# Stepwise changes to a nanobody against a Shimia SnoaL-like domain protein

The target is a SnoaL-like domain protein from Shimia.

Target sequence: MLSSMTAFFAAWSETDAAKRADALESTMAETFSYCDPNAAESIGDLETLNSYIGLFIQYAPGATAAVVNCSATQGHHRVTVAFRMADGSEKLGQYFVELDAEGRVTRMVGFAGLGEPE

Starting nanobody, numbered sequentially rather than by an antibody scheme: QVQLQESGGGLVQAGDSLRLSCAASGRISVPFNMGWFRQAPGKEREFVAASGSRTYYADSVKGRFTISRNNAKNTVYLQMNSLKPEDTAVYYCVALFQPPFFDSFTEARADYWGQGTQVTVSS

Here is the predicted structure of the unmutated complex.
Amino acid sequence: MLSSMTAFFAAWSETDAAKRADALESTMAETFSYCDPNAAESIGDLETLNSYIGLFIQYAPGATAAVVNCSATQGHHRVTVAFRMADGSEKLGQYFVELDAEGRVTRMVGFAGLGEPE
Amino acid sequence: QVQLQESGGGLVQAGDSLRLSCAASGRISVPFNMGWFRQAPGKEREFVAASGSRTYYADSVKGRFTISRNNAKNTVYLQMNSLKPEDTAVYYCVALFQPPFFDSFTEARADYWGQGTQVTVSS
């Protein structure tokens, strides 16, 4: 399991904005890009990322984000994530993840669902 | 904080077109989806359209309304064609948040609202 991914998704339930900022700073590379299907633009700075995660925590108090699977091909990672609401409902998706040599995140691209064949 | 300013409302006749604009200003640190809600007299506010990574429309306006966005100007537009008296409402520009993997806009939260612009469609 990638320790950077465990740390990143633990931030999605950290209500203390300063603690969350510290965790993101140690997890993200100096230059990074994050996107998902519901962010209007990609996010490339820690202040914006911290604020975006803060909106999730406000939207869904008590929710968590959990890594439920991870696989790699030659250092490129697919990370399956469950966003679990306090009421027990769950939203699944997958992130493509790139890391630098120190294991910090340089790129995350989120995709809703598991990509099931039609 | 985000400030939203609508313009372009007015009185038109059924069948006419109208284009609404909404300029966003202030500290826009989060990439909100931008959209429109409306409220007819005596009714609750209802979703109309949103623009973000994808576009979304309420069923009642599909095919008649088009949302578009100019990111360089932080402006969202609503082109309203084939207007009906039932479209009469105050139209509000909104900044919307939706968690990463949610696929329904009915659960989106409107975090910032404009003051509204009146659209009146006479028969």

All structures and binding outcomes here are predictions, with no affinity measurements behind them.

## 1. Pro31 to Leu

Binder Pro31 in CDR1, which lies against target Ala40, Glu41 and Ile43 and forms a backbone hydrogen bond with Ala40, becomes Leu. The mutant ranks lower than the template, the best design so far. Leu31 moves onto target Ser51, Tyr52 and Leu55, apparently displacing binder Val30. Lost hydrogen bonds to target Ala40 and Thr48 may be the cost.

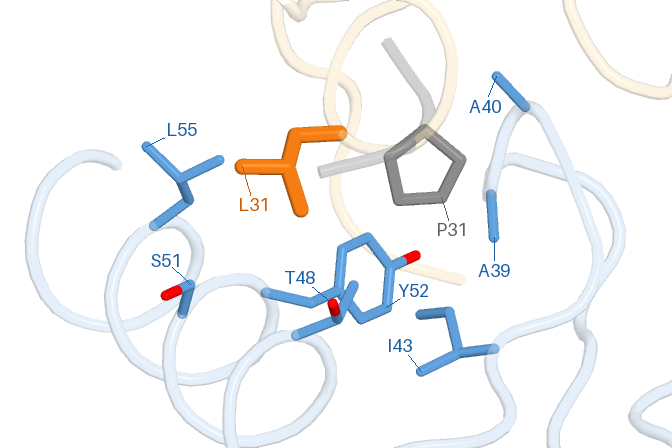
Pro31 to Leu, with the old side chain gray, the new one orange, and target residues, including Ala40, Tyr52 and Leu55, blue. These views use one predicted model apiece and draw its polar contacts as dashes; the description keeps to bonds found in a majority of the models.

## 2. Pro31 to Ile, Arg109 to Tyr, Asp111 to Asn

Binder Pro31, beside target Ala40, changes along with two CDR3 residues: Arg109, resting on target Tyr59, and Asp111, grazing target Leu55. The calculation disfavors the combination. Ile31 shifts onto the target helix at Thr48, Ser51 and Tyr52, while Tyr109 and Asn111 keep the old contacts. Rearrangement of CDR1 may contribute, but no change is isolated.

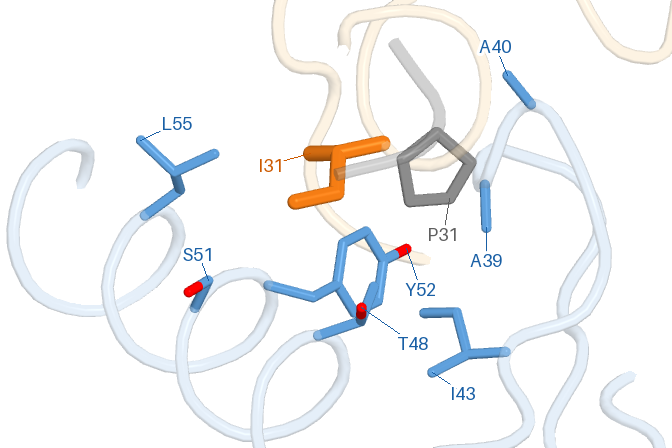
Pro31 to Ile, with target Thr48, Ser51 and Tyr52.

## 3. Ser53 to Met, Tyr56 to His, Arg109 to Leu

In the binder, Ser53 hydrogen-bonds to the backbone of target Pro37, Tyr56 has no stable contact, and Arg109 meets target Tyr59. This mutant scores below the template. Met53 trades the hydrogen bond for contact with target Cys35, Pro37 and Glu41, and packing around target Tyr59 loosens. Either loss could matter.

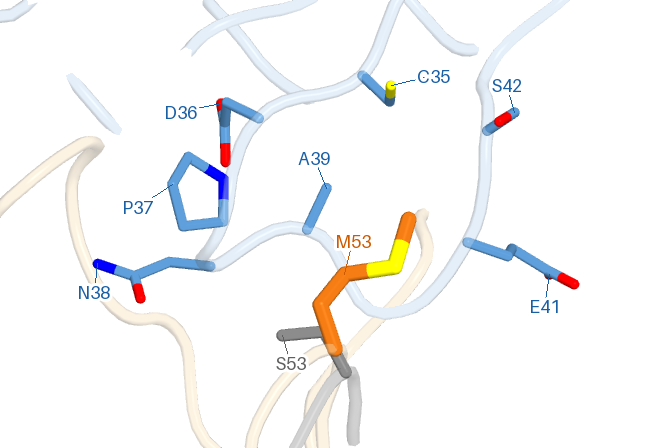
Ser53 to Met, with target Cys35, Pro37 and Glu41.

## 4. Pro100 to Ala

Ala replaces binder Pro100, a CDR3 residue nestled against target Trp12, Asp36 and Phe83, with its backbone bonded to target Asn38. The mutant is predicted to bind far worse and cannot be placed reliably. The proline ring probably both fills this site and holds the loop in shape.

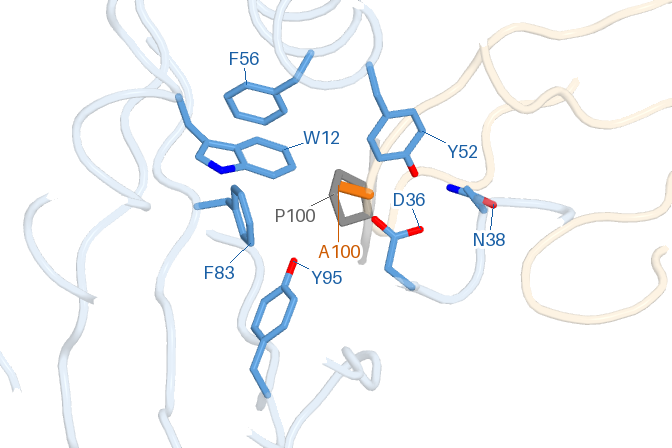
Pro100 to Ala, with target Trp12, Asp36 and Phe83.

## 5. Phe32 to Asp

Binder Phe32, which touches target Leu55, becomes Asp. The design ranks far lower, and its binding mode is uncertain. A carboxylate likely suits this nonpolar contact poorly, and the ring may also support CDR1.

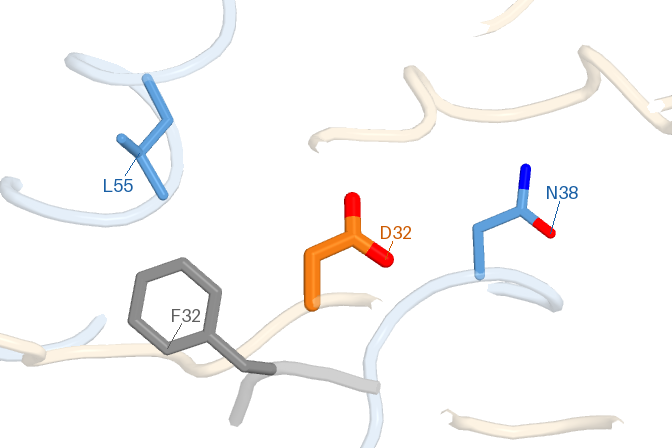
Phe32 to Asp, with target Asn38 and Leu55.

## 6. Val30 to Phe

Binder Val30, lying against target Ser51, Tyr52 and Leu55, is enlarged to Phe. The result ranks worse. The ring reaches toward the target loop from Ala39 to Ile43, binder Pro31 shifts, and the hydrogen bond to target Thr48 disappears. The added bulk seems to disturb how CDR1 sits.

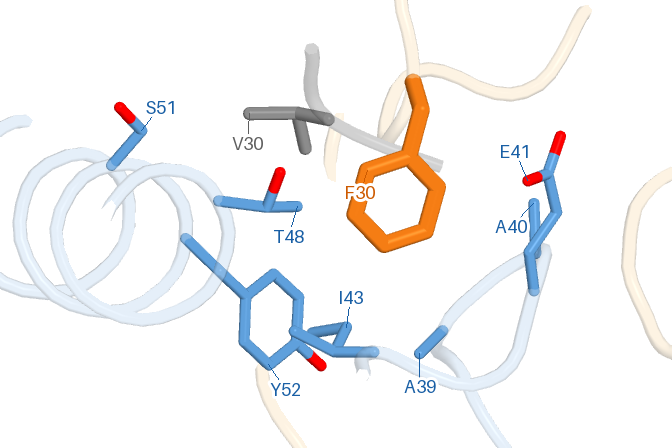
Val30 to Phe, with target Ala40, Ile43 and Tyr52.

## 7. Ser29 to Asn, Phe102 to Lys, Arg109 to Met

The backbone of binder Ser29 bonds to target Thr48, binder Phe102 contacts target Tyr59, Met85 and Lys91, and binder Arg109 also meets Tyr59. Changing all three is strongly disfavored. Lys102 retains only a backbone bond to target Asn38, and the other two make marginal contact. Placing a positive charge near target Lys91 may hurt, though the effects cannot be separated.

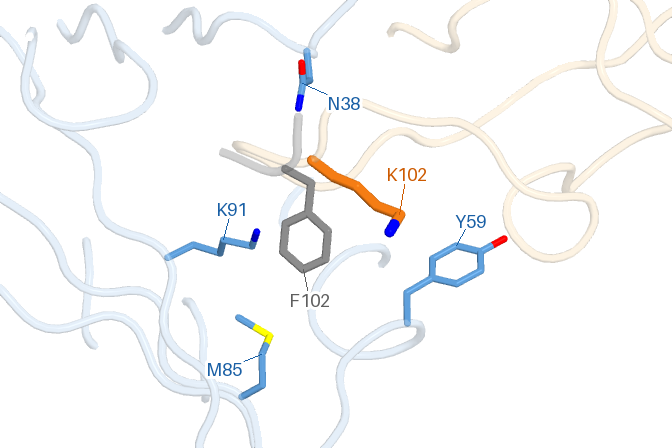
Phe102 to Lys, with target Tyr59, Met85 and Lys91.

## 8. Phe97 to Ile

Binder Phe97, which covers target Tyr52, Leu55, Phe56 and Tyr59, becomes Ile. The mutant scores far below the template and yields no dependable complex. Hydrophobicity alone appears insufficient, as this aromatic helix face probably needs a broad, flat ring.

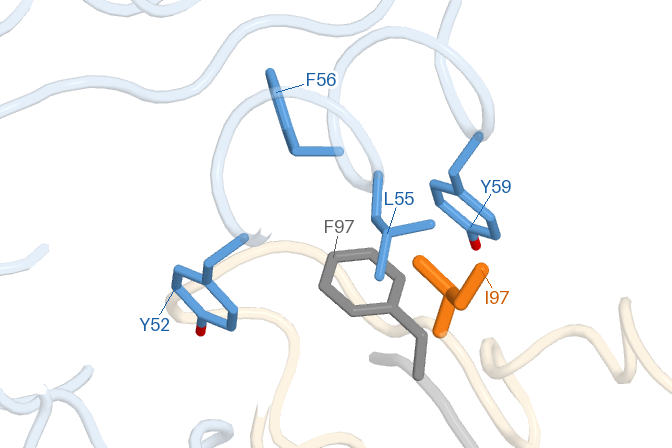
Phe97 to Ile, with target Tyr52, Leu55, Phe56 and Tyr59.

## 9. Pro31 to Leu, Ser53 to Gly, Phe102 to Val

These changes affect binder Pro31 beside target Ala40, binder Ser53 at target Pro37, and binder Phe102 against target Tyr59, Met85 and Lys91. The mutant ranks higher and becomes the template. Binder Gly53 pairs backbone to backbone with target Pro37 and Ala39, as do binder Arg54 with Pro37 and binder Val30 with Ala40. Leu31 contacts target Ile43, Ser51, Tyr52 and Leu55, while Val102 keeps only the backbone bond to target Asn38.

Since Leu31 alone is disfavored, the gain seems to depend on its companions. Glycine plausibly lets CDR2 approach the target loop more closely, but it is not tested separately.

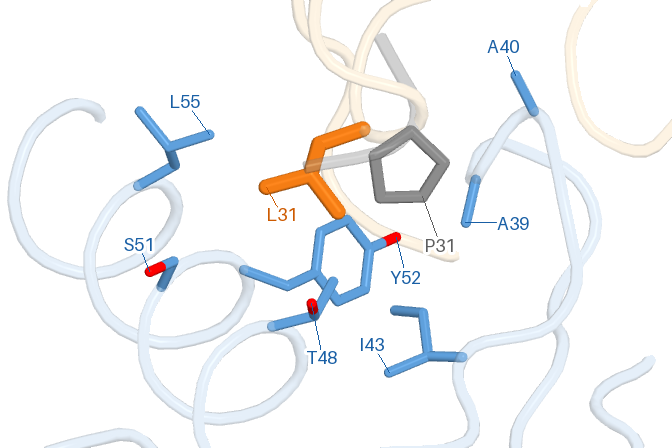
Pro31 to Leu, with target Ile43, Ser51, Tyr52 and Leu55.

## 10. Phe101 to Ser

Ser replaces binder Phe101, whose ring sits among target Pro37 and strand residues including Phe83, Gly93, Tyr95 and Phe111. Predicted binding is far worse, with no trustworthy placement. A small polar side chain presumably leaves this pocket unfilled.

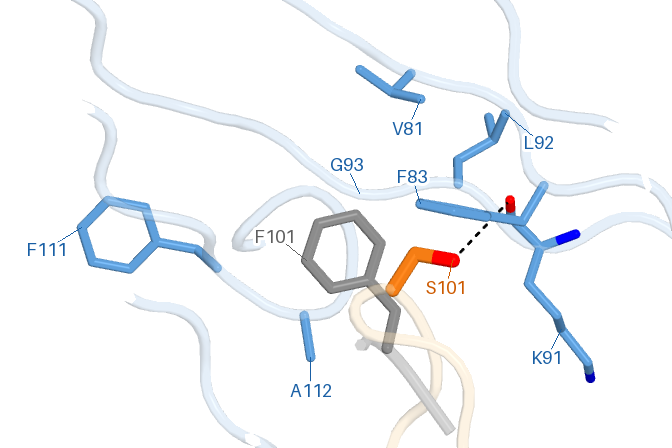
Phe101 to Ser, with target Phe83, Gly93 and Phe111.

## 11. Asp103 to Asn

Binder Asp103, which only brushes target Lys91, becomes Asn. The ranking is essentially unchanged, and the template keeps Asp. Asn103 makes the same faint contact, suggesting that the charge matters little in this template.

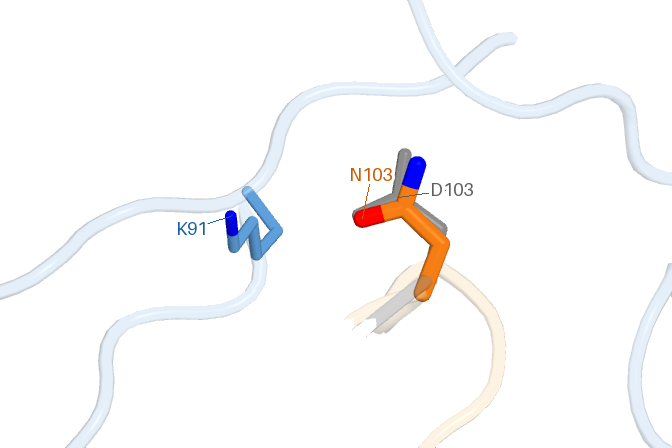
Asp103 to Asn, with target Lys91.

## 12. Leu31 to Pro, Asn33 to Tyr, Gly53 to Ser

Binder Leu31, on the target helix, and Gly53, bonded to target Pro37 and Ala39, revert to their starting identities. Binder Asn33, bonded to the backbone of target Asn38, becomes Tyr. The mutant ranks far worse and has no well-defined position on the target. Because the starting design accommodates Pro31 and Ser53, crowding by Tyr33 is a plausible but unproven cause.

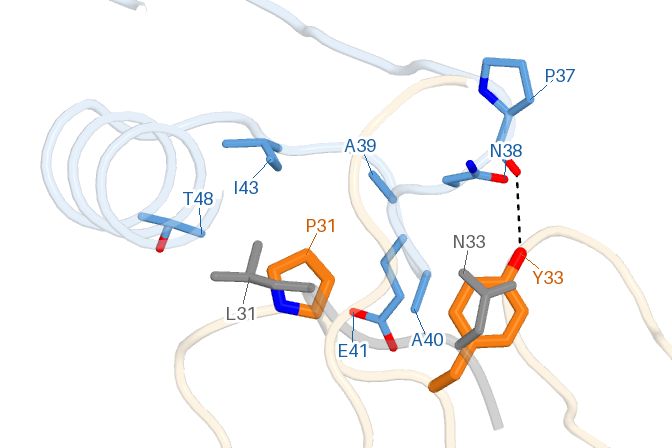
Leu31 to Pro and Asn33 to Tyr, with target Asn38, Ala40 and Ile43.

## 13. Leu31 to Phe, Gln98 to Leu, Pro100 to Gly

Before these changes, binder Leu31 meets the target helix, Gln98 touches target Asn38, and Pro100 contacts target Trp12, Asp36, Tyr52 and Phe83. The calculation heavily disfavors the mutant and gives no reliable contacts. Loss of the proline may be enough, given the Ala100 result, although the other changes could contribute.

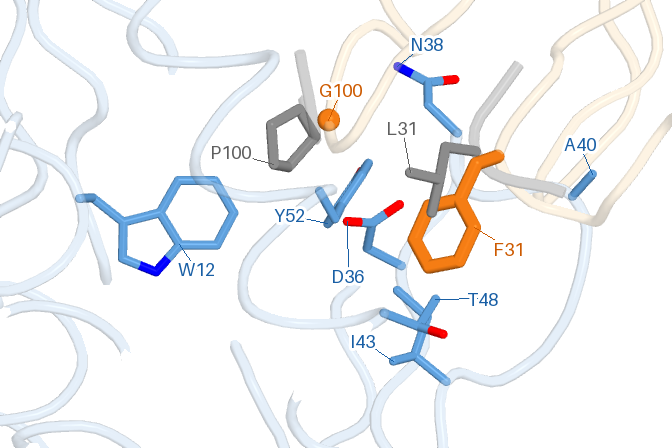
Pro100 to Gly and Leu31 to Phe, laid onto the template's pose, with target Trp12, Asp36, Ile43 and Tyr52.

## 14. Arg54 to Gln

Binder Arg54 in CDR2, which leans on target Pro37 and bonds to its backbone, becomes Gln. This mutant is predicted to bind better and is carried forward. Gln54 preserves both interactions, and binder Tyr56 gains a bond to the same backbone, while bonds from binder Asn33 to the target Asn38 backbone and binder Asn71 to target Glu41 are lost. A shorter, neutral side chain may help CDR2 settle, but the contacts give no clear explanation.

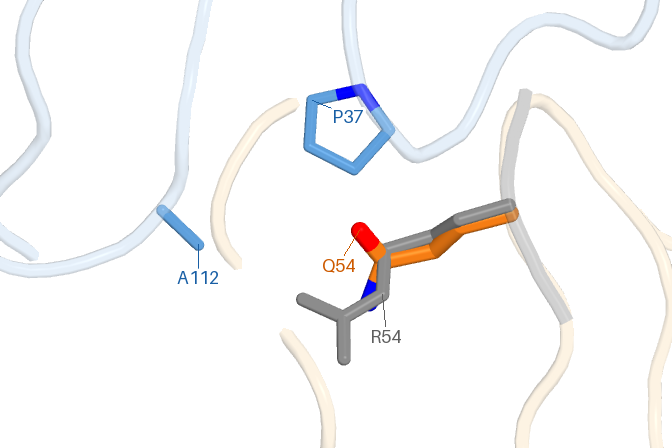
Arg54 to Gln, with target Pro37 and Ala112.

## 15. Gln98 to Val

Val replaces binder Gln98, which lies against target Asn38. The design scores below the template. Val98 keeps that contact, but binder Tyr56 loses its bond to target Pro37, and binder Asn33 switches from the side chain of target Asn38 to its backbone. A β-branched residue may unsettle this polar network.

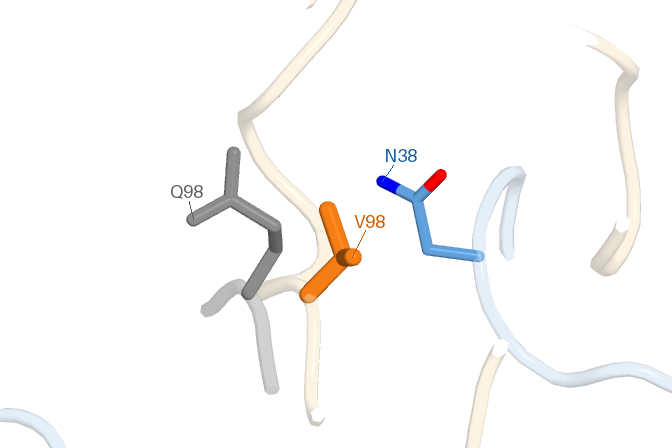
Gln98 to Val, with target Asn38.

## 16. Pro100 to Glu

Binder Pro100, now against target Trp12, Asp36, Phe56 and Phe83, becomes Glu. The mutant ranks far lower. Glu100 leaves that site for target Lys91, and binder Pro99 and Val102 lose their backbone bonds to target Asn38. A carboxylate probably fits poorly among aromatic rings and next to another acid.

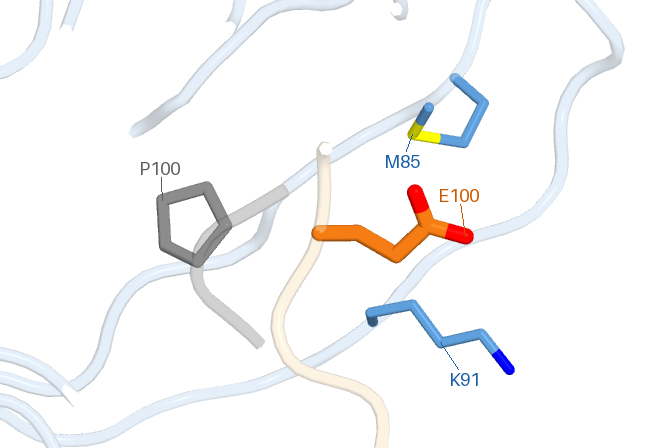
Pro100 to Glu, with the old binder laid onto the new pose, and target Met85 and Lys91.

## 17. Asp111 to Val

Binder Asp111, which in this template rests on target Tyr59, becomes Val. The calculation favors the change, and it is kept. Val111 maintains the contact, and binder Arg27 gains a salt bridge to target Glu41. A nonpolar side chain is likely a better partner for the tyrosine ring.

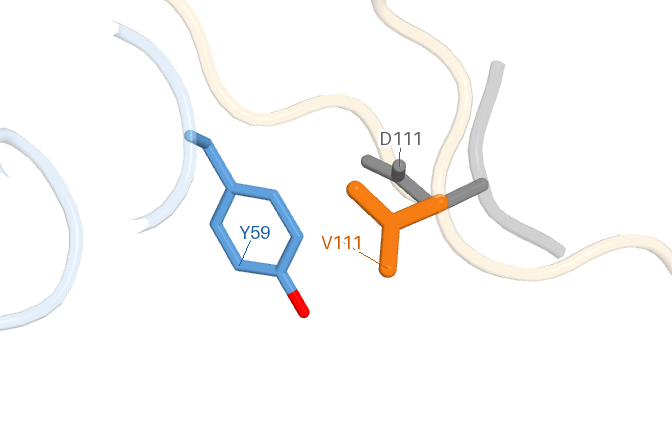
Asp111 to Val, with target Tyr59.

## The best design and what the target favors

Mutant 17 is the best design and ranks far higher than the start, with a confidently predicted interface. It carries Pro31 to Leu, Ser53 to Gly, Arg54 to Gln, Phe102 to Val and Asp111 to Val.

Final sequence: QVQLQESGGGLVQAGDSLRLSCAASGRISVLFNMGWFRQAPGKEREFVAASGGQTYYADSVKGRFTISRNNAKNTVYLQMNSLKPEDTAVYYCVALFQPPFVDSFTEARAVYWGQGTQVTVSS

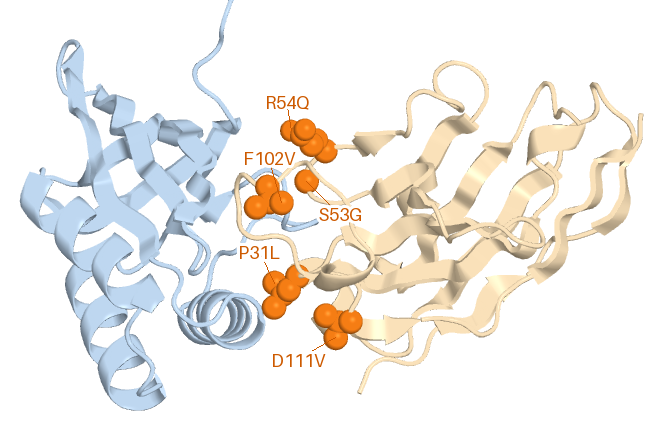
The final complex, with the target pale blue, the binder pale orange, and side chains that differ from the start as orange spheres.

The predictions favor a binder anchored by rings: Phe97 and Phe32 on the target helix around Leu55, a rigid Pro100 against target Trp12 and Phe83, and Phe101 in the pocket formed by the target's strands. At the edge, nonpolar Val111 is preferred to Asp beside target Tyr59.

They also favor close hydrogen bonding, largely through backbone, to the target loop from Pro37 to Ala40. The best binder has Gly53, introduced together with Leu31 and Val102, and the neutral polar residues Asn33, Gln54 and Gln98.

The calculations argue against replacing the anchoring rings with smaller or charged side chains, adding bulk at binder position 30, or introducing Leu31 alone. Large residues at binder positions 33 and 53 and Lys at 102 also look unfavorable, though that evidence comes only from combined changes.